# Editing a nanobody against a HigA family antidote protein

The target is an addiction module antidote protein of the HigA family, from Pseudomonadota, possibly a single domain of it: MATVAHHPGEVLAQQLEAVGVSPTELARQLDVPANRITQIVKGKRGITGDSALRLAHWFGNEPHFWMDLQARYDLNLAEAESGQAIRALPTGPSARRHKTNKHVQGA

The starting nanobody, numbered sequentially along the chain, is: EVQLVESGGGLVQAGGSLRLSCAASGSTSIALTRRWYRQAPGKQRELVASIFLSGFAYYVDSVKGRFTISRDNAENTLYLQMNSLKPEDTAVYYCWDFRPGGSREEYWGQGTQVTVSS

Here is the predicted structure of the unmutated complex.
């Protein structure tokens, strides 16, 4: 059974509660509109590269931390929504799929 | 003034385990983010793992599944449990704190040597 997908905003919300800073105040300090941070926290907005850089600067962590959370969430959500249907699709051809008789006279 | 002191390093055979500790003193605040870095001979210092105040952790690929970072906020102590050690893990390990104060404030420990023999 796949693990429950956690939106990166859940992690951000937990960090902000631990330090006693509101999402709106964080947005002000990051010089972004308040709704960018509040929507991330509510799970309504993903973390982009720009957001990852600003968050990493503020928290003193690596931007890849935020991008990895987002990538894991995206894949888990897609798997839950479409995984079975996707596994039914064909895979790529082998390297030896060249036709050797393309001049064969058909009936 | 924040002071970070690492301990728990030493010599261990490949496949063995070590637990590193990093005690922080001299601060009334709690670090937002704490990290372990390492520096192998002749190499640049590299990130190993980081952990948020809430306990959520991040690991570089080379240590995932073998190393566990944790923190005890009441004791102001950071840990790194290192299992299945490899000779490639040989390095000086440093702890690192980020504690905000109007600008980015970083604090480093002096390091502890970990040597993994083959």
């Amino acid at each position: 059974m796949a693990t429950v997908a956690h939106h990166p905003g859940e992690v951000l919300a937990q960090q902000l509660e631990a330090v006693g800073v509101s999402p709106t105040e964080l947005a002000r300090q990051l010089d972004v509109p308040a709704n960018r941070i509040t929507q991330i926290v509510k799970g309504k907005r993903g973390i982009t590269g720009d957001s990852a850089l600003r968050l990493a600067h503020w928290f003193g962590n690596e931007p890849h931390f935020w991008m990895d959370l987002q990538a894991r969430y995206d894949l888990n959500l897609a798997e839950a929504e479409s995984g079975q249907a996707i596994r039914a699709l064909p895979t790529g051809p082998s390297a030896r799929r060249h036709k050797t008789n393309k001049h064969v006279q058909g009936a | 003034e924040v002071q970070l002191v690492e301990s728990g390093g030493g010599l261990v055979q490949a496949g063995g385990s070590l637990r590193l500790s990093c005690a922080a003193s001299g601060s009334t605040s709690i670090a937002l983010t704490r990290r372990w870095y390492r520096q192998a001979p002749g190499k640049q210092r590299e990130l190993v793992a980081s952990i948020f105040l809430s306990g959520f952790a991040y690991y570089v690929d080379s240590v995932k599944g073998r190393f566990t970072i944790s923190r005890d906020n009441a004791e102001n102590t950071l840990y790194l449990q290192m299992n299945s050690l490899k000779p490639e893990d040989t390095a000086v390990y440093y702890c690192w704190d980020f504690r905000p104060g109007g600008s980015r404030e970083e604090y480093w420990g002096q390091g502890t040597q970990v040597t993994v023999s083959s």

All structures and binding effects described here are inferred by computation, not observed in experiments.

## Positions across the CDR loops

The first design carries F52H and L53V in the binder's CDR2. Its parent, the starting nanobody, has no reliable placement on the target, so neither old residue has contacts to assign. Relative to the parent, the edits weaken the predicted association. The variant also lacks a dependable binding mode, so there are no contacts to explain the decline, and the parent stays.

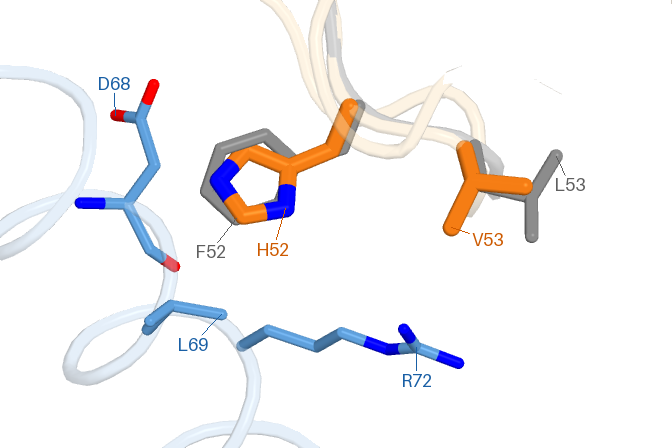
F52H and L53V near target D68, L69 and R72, with the old binder overlaid on the new pose; in the close-ups, old side chains are gray, new ones orange and target residues blue. These views use one predicted model apiece and draw its polar contacts as dashes; the text counts only contacts that most of the models share.

The next design combines L32Y in CDR1 with F98T in CDR3, again at positions with no established partners. In terms of predicted binding, the pair makes the binder inferior to the parent. One aromatic ring is added and another removed, but the placement remains uncertain and offers no structural explanation. Both edits are dropped.

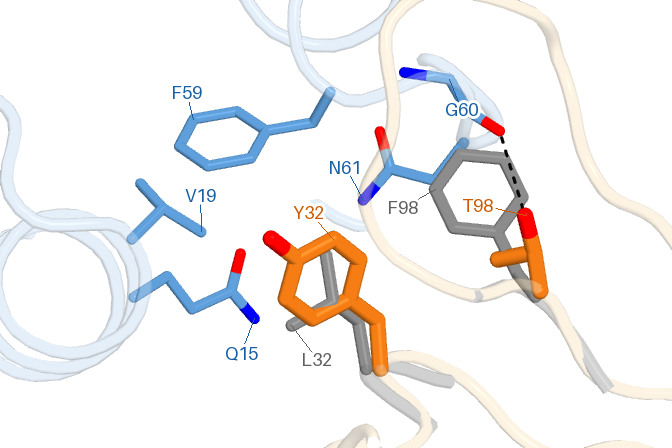
L32Y and F98T with target Q15, V19, F59, G60 and N61, the old binder overlaid on the new pose.

F52D and W96N replace two aromatic binder residues, neither with known target contacts, with small polar ones. In this variant, the modelled hold on the target is weaker. No convincing complex emerges. Losing hydrophobic surface could hurt either binding or the nanobody's own packing, but that is conjecture. The starting sequence remains the parent.

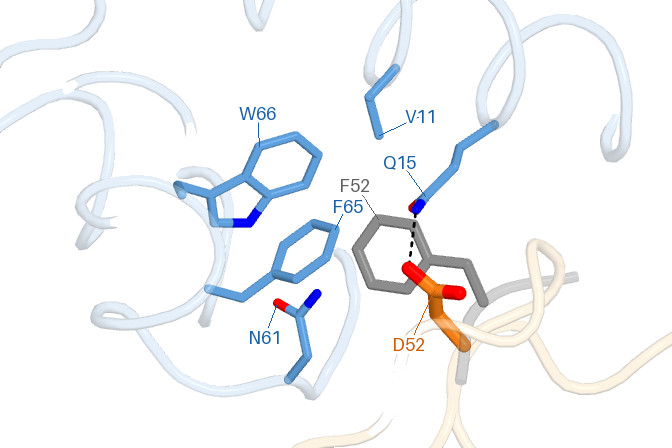
F52D with target V11, Q15, N61, F65 and W66.

F52L and F98Y revisit two of these still unplaced phenylalanines. Were the binder to take on both, the expected result would be a large improvement in binding. A well-defined complex now appears. Binder L52 nestles among target Q15, F59, N61, F65 and W66, while binder Y98 lies against target F59 and G60.

Leucine is hydrophobic like phenylalanine, but smaller and branched, and it may fit this aromatic-rich hollow better than a rigid ring does. Tyrosine keeps a ring at position 98 while making its tip more polar. Because the edits arrive together, neither can be given the credit alone. Both are carried forward in the new parent.

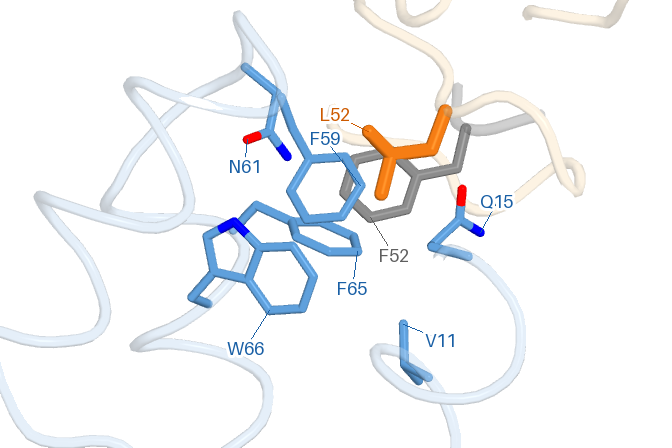
F52L with target V11, Q15, F59, N61, F65 and W66.

## CDR2 and the target's helices

F56Y and A57T change neighbouring CDR2 residues. In the parent, F56 rests on target V11, Q14 and F65, and A57 only grazes target F65. Checked in silico, the pair looks like a downgrade. Y56 keeps the same partners and adds a hydrogen bond to target Q14, while T57 makes as little contact as alanine did.

An extra hydrogen bond does not guarantee a gain, since the polar groups must give up water to form it. Threonine's branch could also strain the loop, and the contacts do not decide between these explanations. The parent is kept.

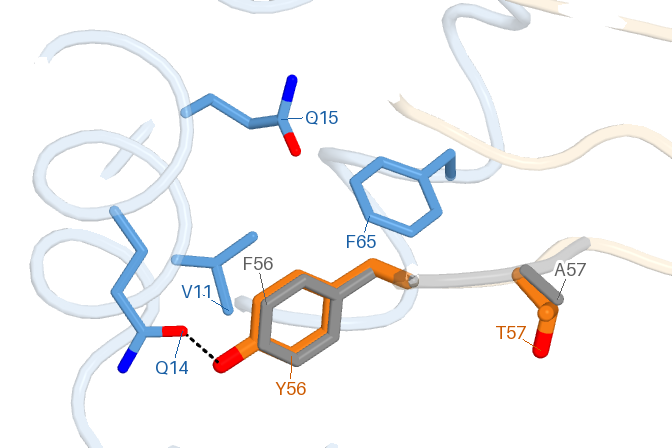
F56Y and A57T with target V11, Q14, Q15 and F65.

The following design pairs L32N with L53F. Binder L32 sits against target V19, W58 and F59. Binder L53 covers target A18 and V19 and makes a backbone hydrogen bond to target Q15. Compared with the parent, the edits greatly weaken the computed association, and the defined binding mode disappears. Asparagine puts a polar amide against a nonpolar patch, a plausible cause, although the bulkier ring at 53 cannot be cleared by this design. Neither edit is retained.

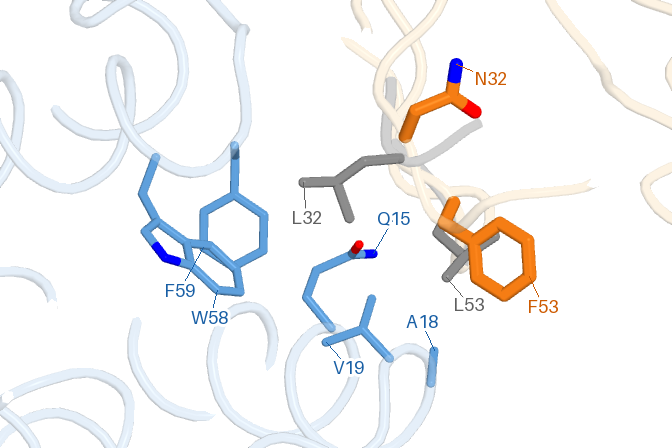
L53F and L32N with target Q15, A18, V19, W58 and F59.

A57L comes with R104Q in CDR3. Binder A57 merely brushes target F65, and R104 has no consistent partner on the target. For binding, the model rates this design far inferior to the parent, and it can no longer place the nanobody reliably. The parent's contacts do not account for so large an effect. An indirect change in loop shape or charge is possible, and the parent stands.

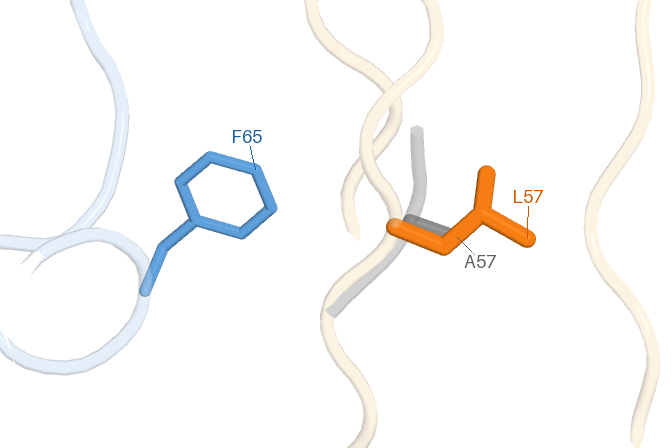
A57L beside target F65, with the variant overlaid on the parent's pose.

S50Y and L52A enlarge one CDR2 side chain and shrink another. Binder S50 hydrogen-bonds to target E62, and L52 fills the hollow lined by target Q15, F59, N61, F65 and W66. With these edits, the predicted grip on the target is much weaker, and no stable placement is found. Alanine would probably leave the hollow underfilled, while tyrosine may be too large for the serine's position. Either could be enough, and both are discarded.

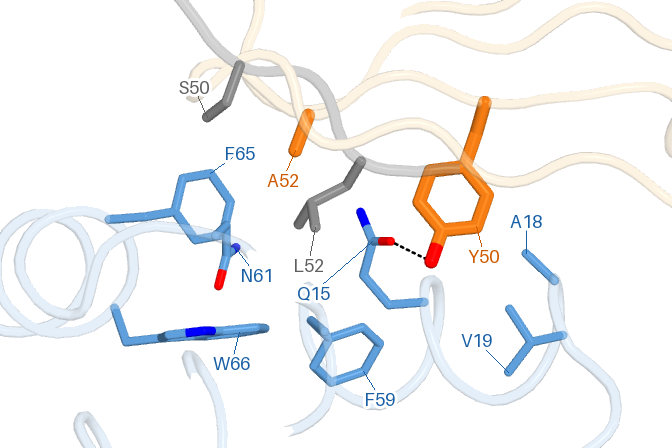
L52A and S50Y with target Q15, A18, V19, F59, N61, F65 and W66.

S54A is a single edit. In the parent, binder S54 hydrogen-bonds to target Q15 through both its backbone and its side chain. If the binder adopts alanine here, the expected result is improved binding. A54 keeps the backbone bond and now presses against target Q14 and Q15, while elsewhere binder L32 loses contact with target F59.

The hydroxyl is evidently dispensable in the model. A methyl group can lie against the glutamines' carbon chains without the cost of stripping water from a polar group, which may explain the gain. S54A joins the parent.

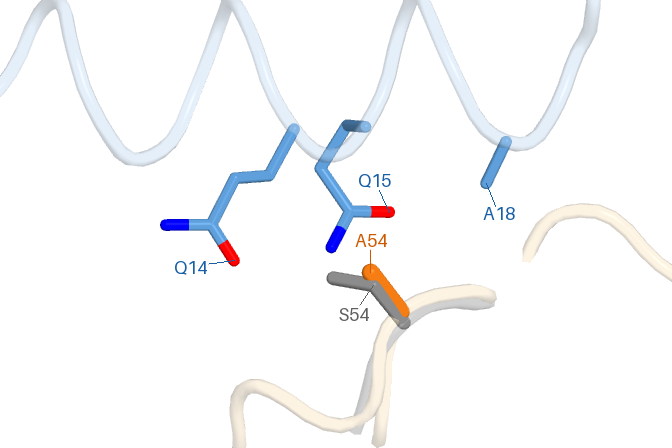
S54A with target Q14, Q15 and A18.

L53Y and A57Q put larger side chains at two familiar positions. Binder L53 contacts target A18 and V19 and bonds to Q15 through its backbone, while A57 skims target F65. In silico, the combination looks like a wash. Y53 reproduces the leucine's contacts, and Q57 remains at the fringe. Binder I30 picks up target V19 and L32 regains target F59, with no net predicted benefit, so the parent is unchanged.

Position 53 can apparently hold a ring, which makes L32N the likelier culprit in the earlier pairing with L53F. Likewise, room for glutamine at 57 suggests that size alone does not explain the A57L and R104Q result.

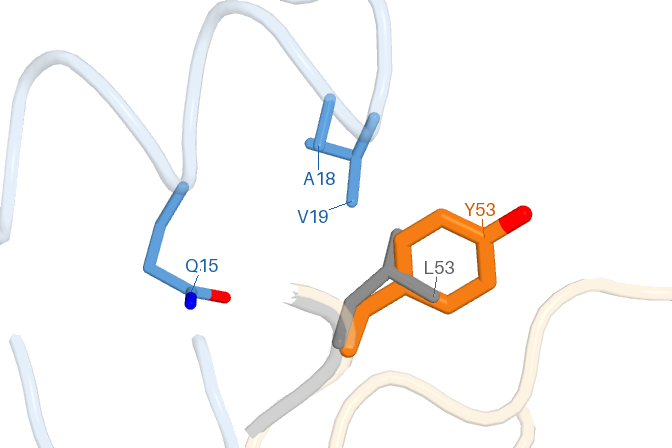
L53Y with target Q15, A18 and V19.

## CDR1, CDR2 and the target's loop at G60 to E62

T33P alters a CDR1 residue that hydrogen-bonds to the backbone of target F59 and lies against target G60 and N61. Relative to the parent, this edit sharply weakens the modelled association, leaving no dependable pose. Proline has neither threonine's hydroxyl nor a backbone NH to donate, and its ring restricts the chain's shape. Here the loss belongs to a single edit, though it could reflect the missing bond, a distorted loop or both. T33 stays.

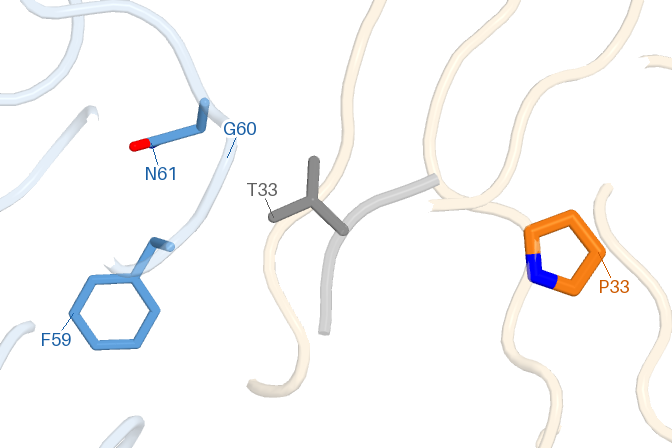
T33P with target F59, G60 and N61, the variant overlaid on the parent's pose.

R35D is tried with F56L. Binder R35 forms a salt bridge with target E62 and a hydrogen bond to the backbone of target G60. Binder F56 contacts target V11, Q14 and F65. In predicted binding, the pair leaves the binder far inferior to the parent.

D35 has no lasting contact with the target, and L56 keeps V11 and F65 but not Q14. Nearby, binder T33 comes away from target G60 and N61, and L32 trades target V19 for F59. Replacing a long, positive side chain with a short, negative one near a glutamate is the more likely cause, though it is not tested alone. Neither edit goes forward.

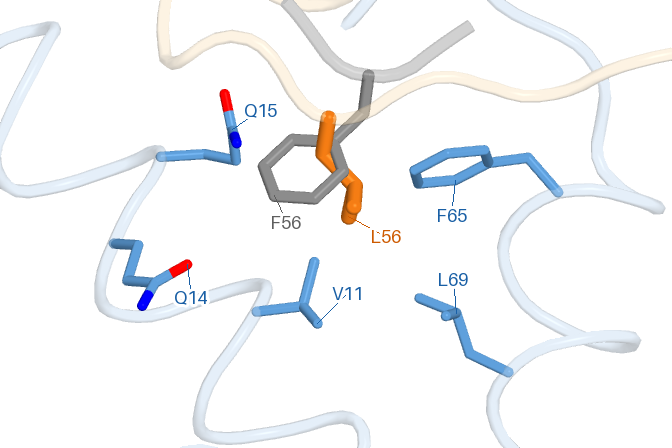
F56L with target V11, Q14, Q15, F65 and L69.

The next design carries L32F and S50P. In the current parent, L32 touches target V19 and W58, and S50 hydrogen-bonds to target E62. In this variant, the computed hold is much weaker, and the placement becomes uncertain. Phenylalanine preserves hydrophobic character but may be the wrong shape for the patch. Proline removes the hydroxyl and may disturb the strand leading into CDR2. The two effects cannot be separated, and the parent remains.

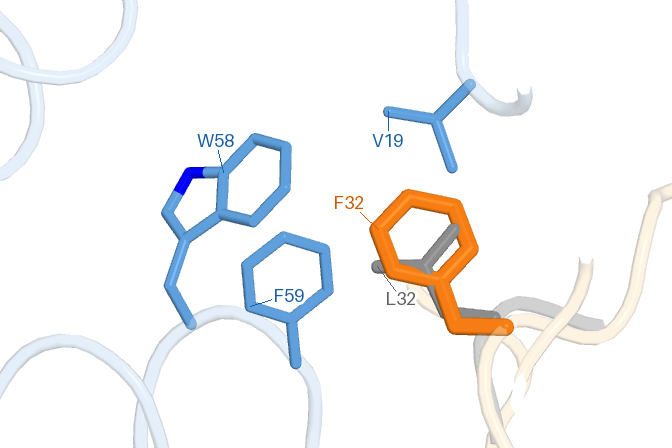
L32F with target V19, W58 and F59.

S50R and L52M replace the serine bonded to target E62 and the leucine seated among target Q15, F59, N61, F65 and W66. Were the binder to take on these edits, the predicted result would be a large loss of binding.

M52 keeps all the leucine's partners, and R50 forms a salt bridge with target E62. Binder L32 also regains target F59, and Y98 bonds to the backbone of target H57. However, binder R35 loses its own bridge to E62, framework residue L47 loses contact with E62, and T33 leaves target N61. The new arginine may be displacing an arrangement that already suits the glutamate, although methionine could contribute too. The parent is retained.

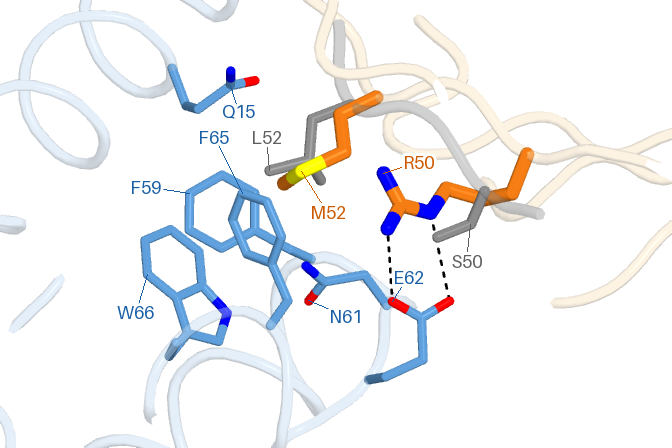
L52M and S50R with target Q15, F59, N61, E62, F65 and W66.

## CDR1 and CDR2 around target Q15, F65 and E62

I30N is combined with F56M. Binder I30 has no persistent target contact, while F56 lies on target V11, Q14 and F65. Checked computationally, the pair looks like an upgrade. N30 also stays clear of the target, and M56 keeps V11 and F65 while releasing Q14. Binder G55 gains a backbone hydrogen bond to target Q15, and L32 recovers target F59.

Flexible methionine may let CDR2 settle closer to the helix, and asparagine may suit an exposed position better than isoleucine. Neither edit is isolated. M56 has the same partners that L56 had, which adds to the suspicion that R35D drove that earlier loss. Both edits enter the parent.

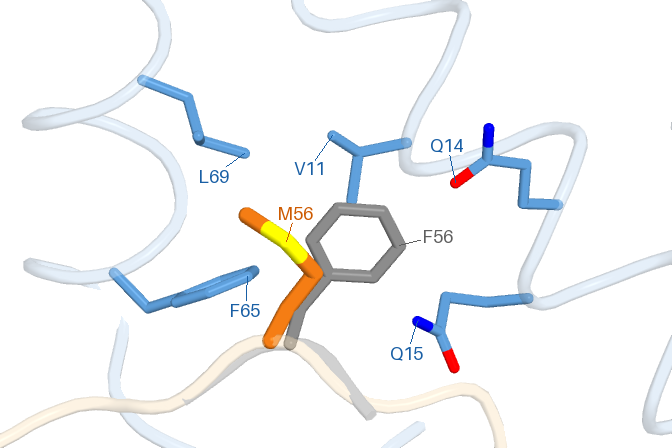
F56M with target V11, Q14, Q15, F65 and L69.

S50D and G55R change the serine that bonds to target E62 and the glycine whose backbone bonds to target Q15. Against the parent, they greatly weaken the predicted association, and the binding mode is no longer well defined. Aspartate would put a negative charge beside the glutamate, and arginine may not accommodate the tight turn that glycine allows. Either could be responsible, and neither is kept.

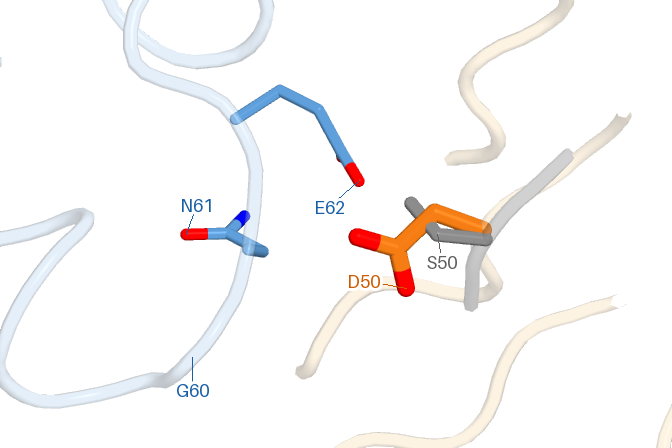
S50D with target G60, N61 and E62, the variant overlaid on the parent's pose.

## What this target wants from a binder

The best design carries I30N, F52L, S54A, F56M and F98Y. It has a confidently modelled interface and is predicted to bind far better than the starting nanobody.

Its sequence is: EVQLVESGGGLVQAGGSLRLSCAASGSTSNALTRRWYRQAPGKQRELVASILLAGMAYYVDSVKGRFTISRDNAENTLYLQMNSLKPEDTAVYYCWDYRPGGSREEYWGQGTQVTVSS

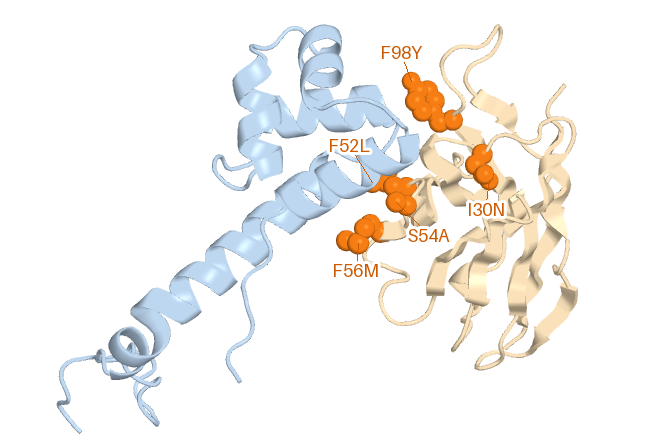
The whole final complex, with the target in pale blue, the binder in pale orange and side chains that differ from the start as orange spheres.

The predictions favor medium-sized hydrophobic side chains against the target's helices. Binder L52 occupies the hollow by target F59, F65 and W66, L32 covers target V19, W58 and F59, and M56 meets target V11 and F65. Position 53 takes leucine or, apparently, tyrosine against target A18 and V19. Binder tyrosines complete the surface, with Y58 on target E62, H64 and F65, and Y98 on target F59 and G60.

At target Q15, the models favor backbone hydrogen bonds from binder positions 53 to 55, with alanine preferred to serine at 54 and glycine kept at 55. Along the target's loop, they favor precisely placed polar groups. Binder T33 bonds to the backbone of target F59, R35 engages target G60 and E62, and the small S50 also bonds to E62, with binder L47 alongside.

The predictions argue against proline at 33, acidic residues facing target E62, bulky or proline replacements at 50, and polar or much smaller residues in place of the leucines at 32 and 52. Apart from T33P, these warnings rest on paired edits and are less certain. An added hydrogen bond or salt bridge is not enough by itself, and the predictions favor designs that keep the existing network around target E62 intact.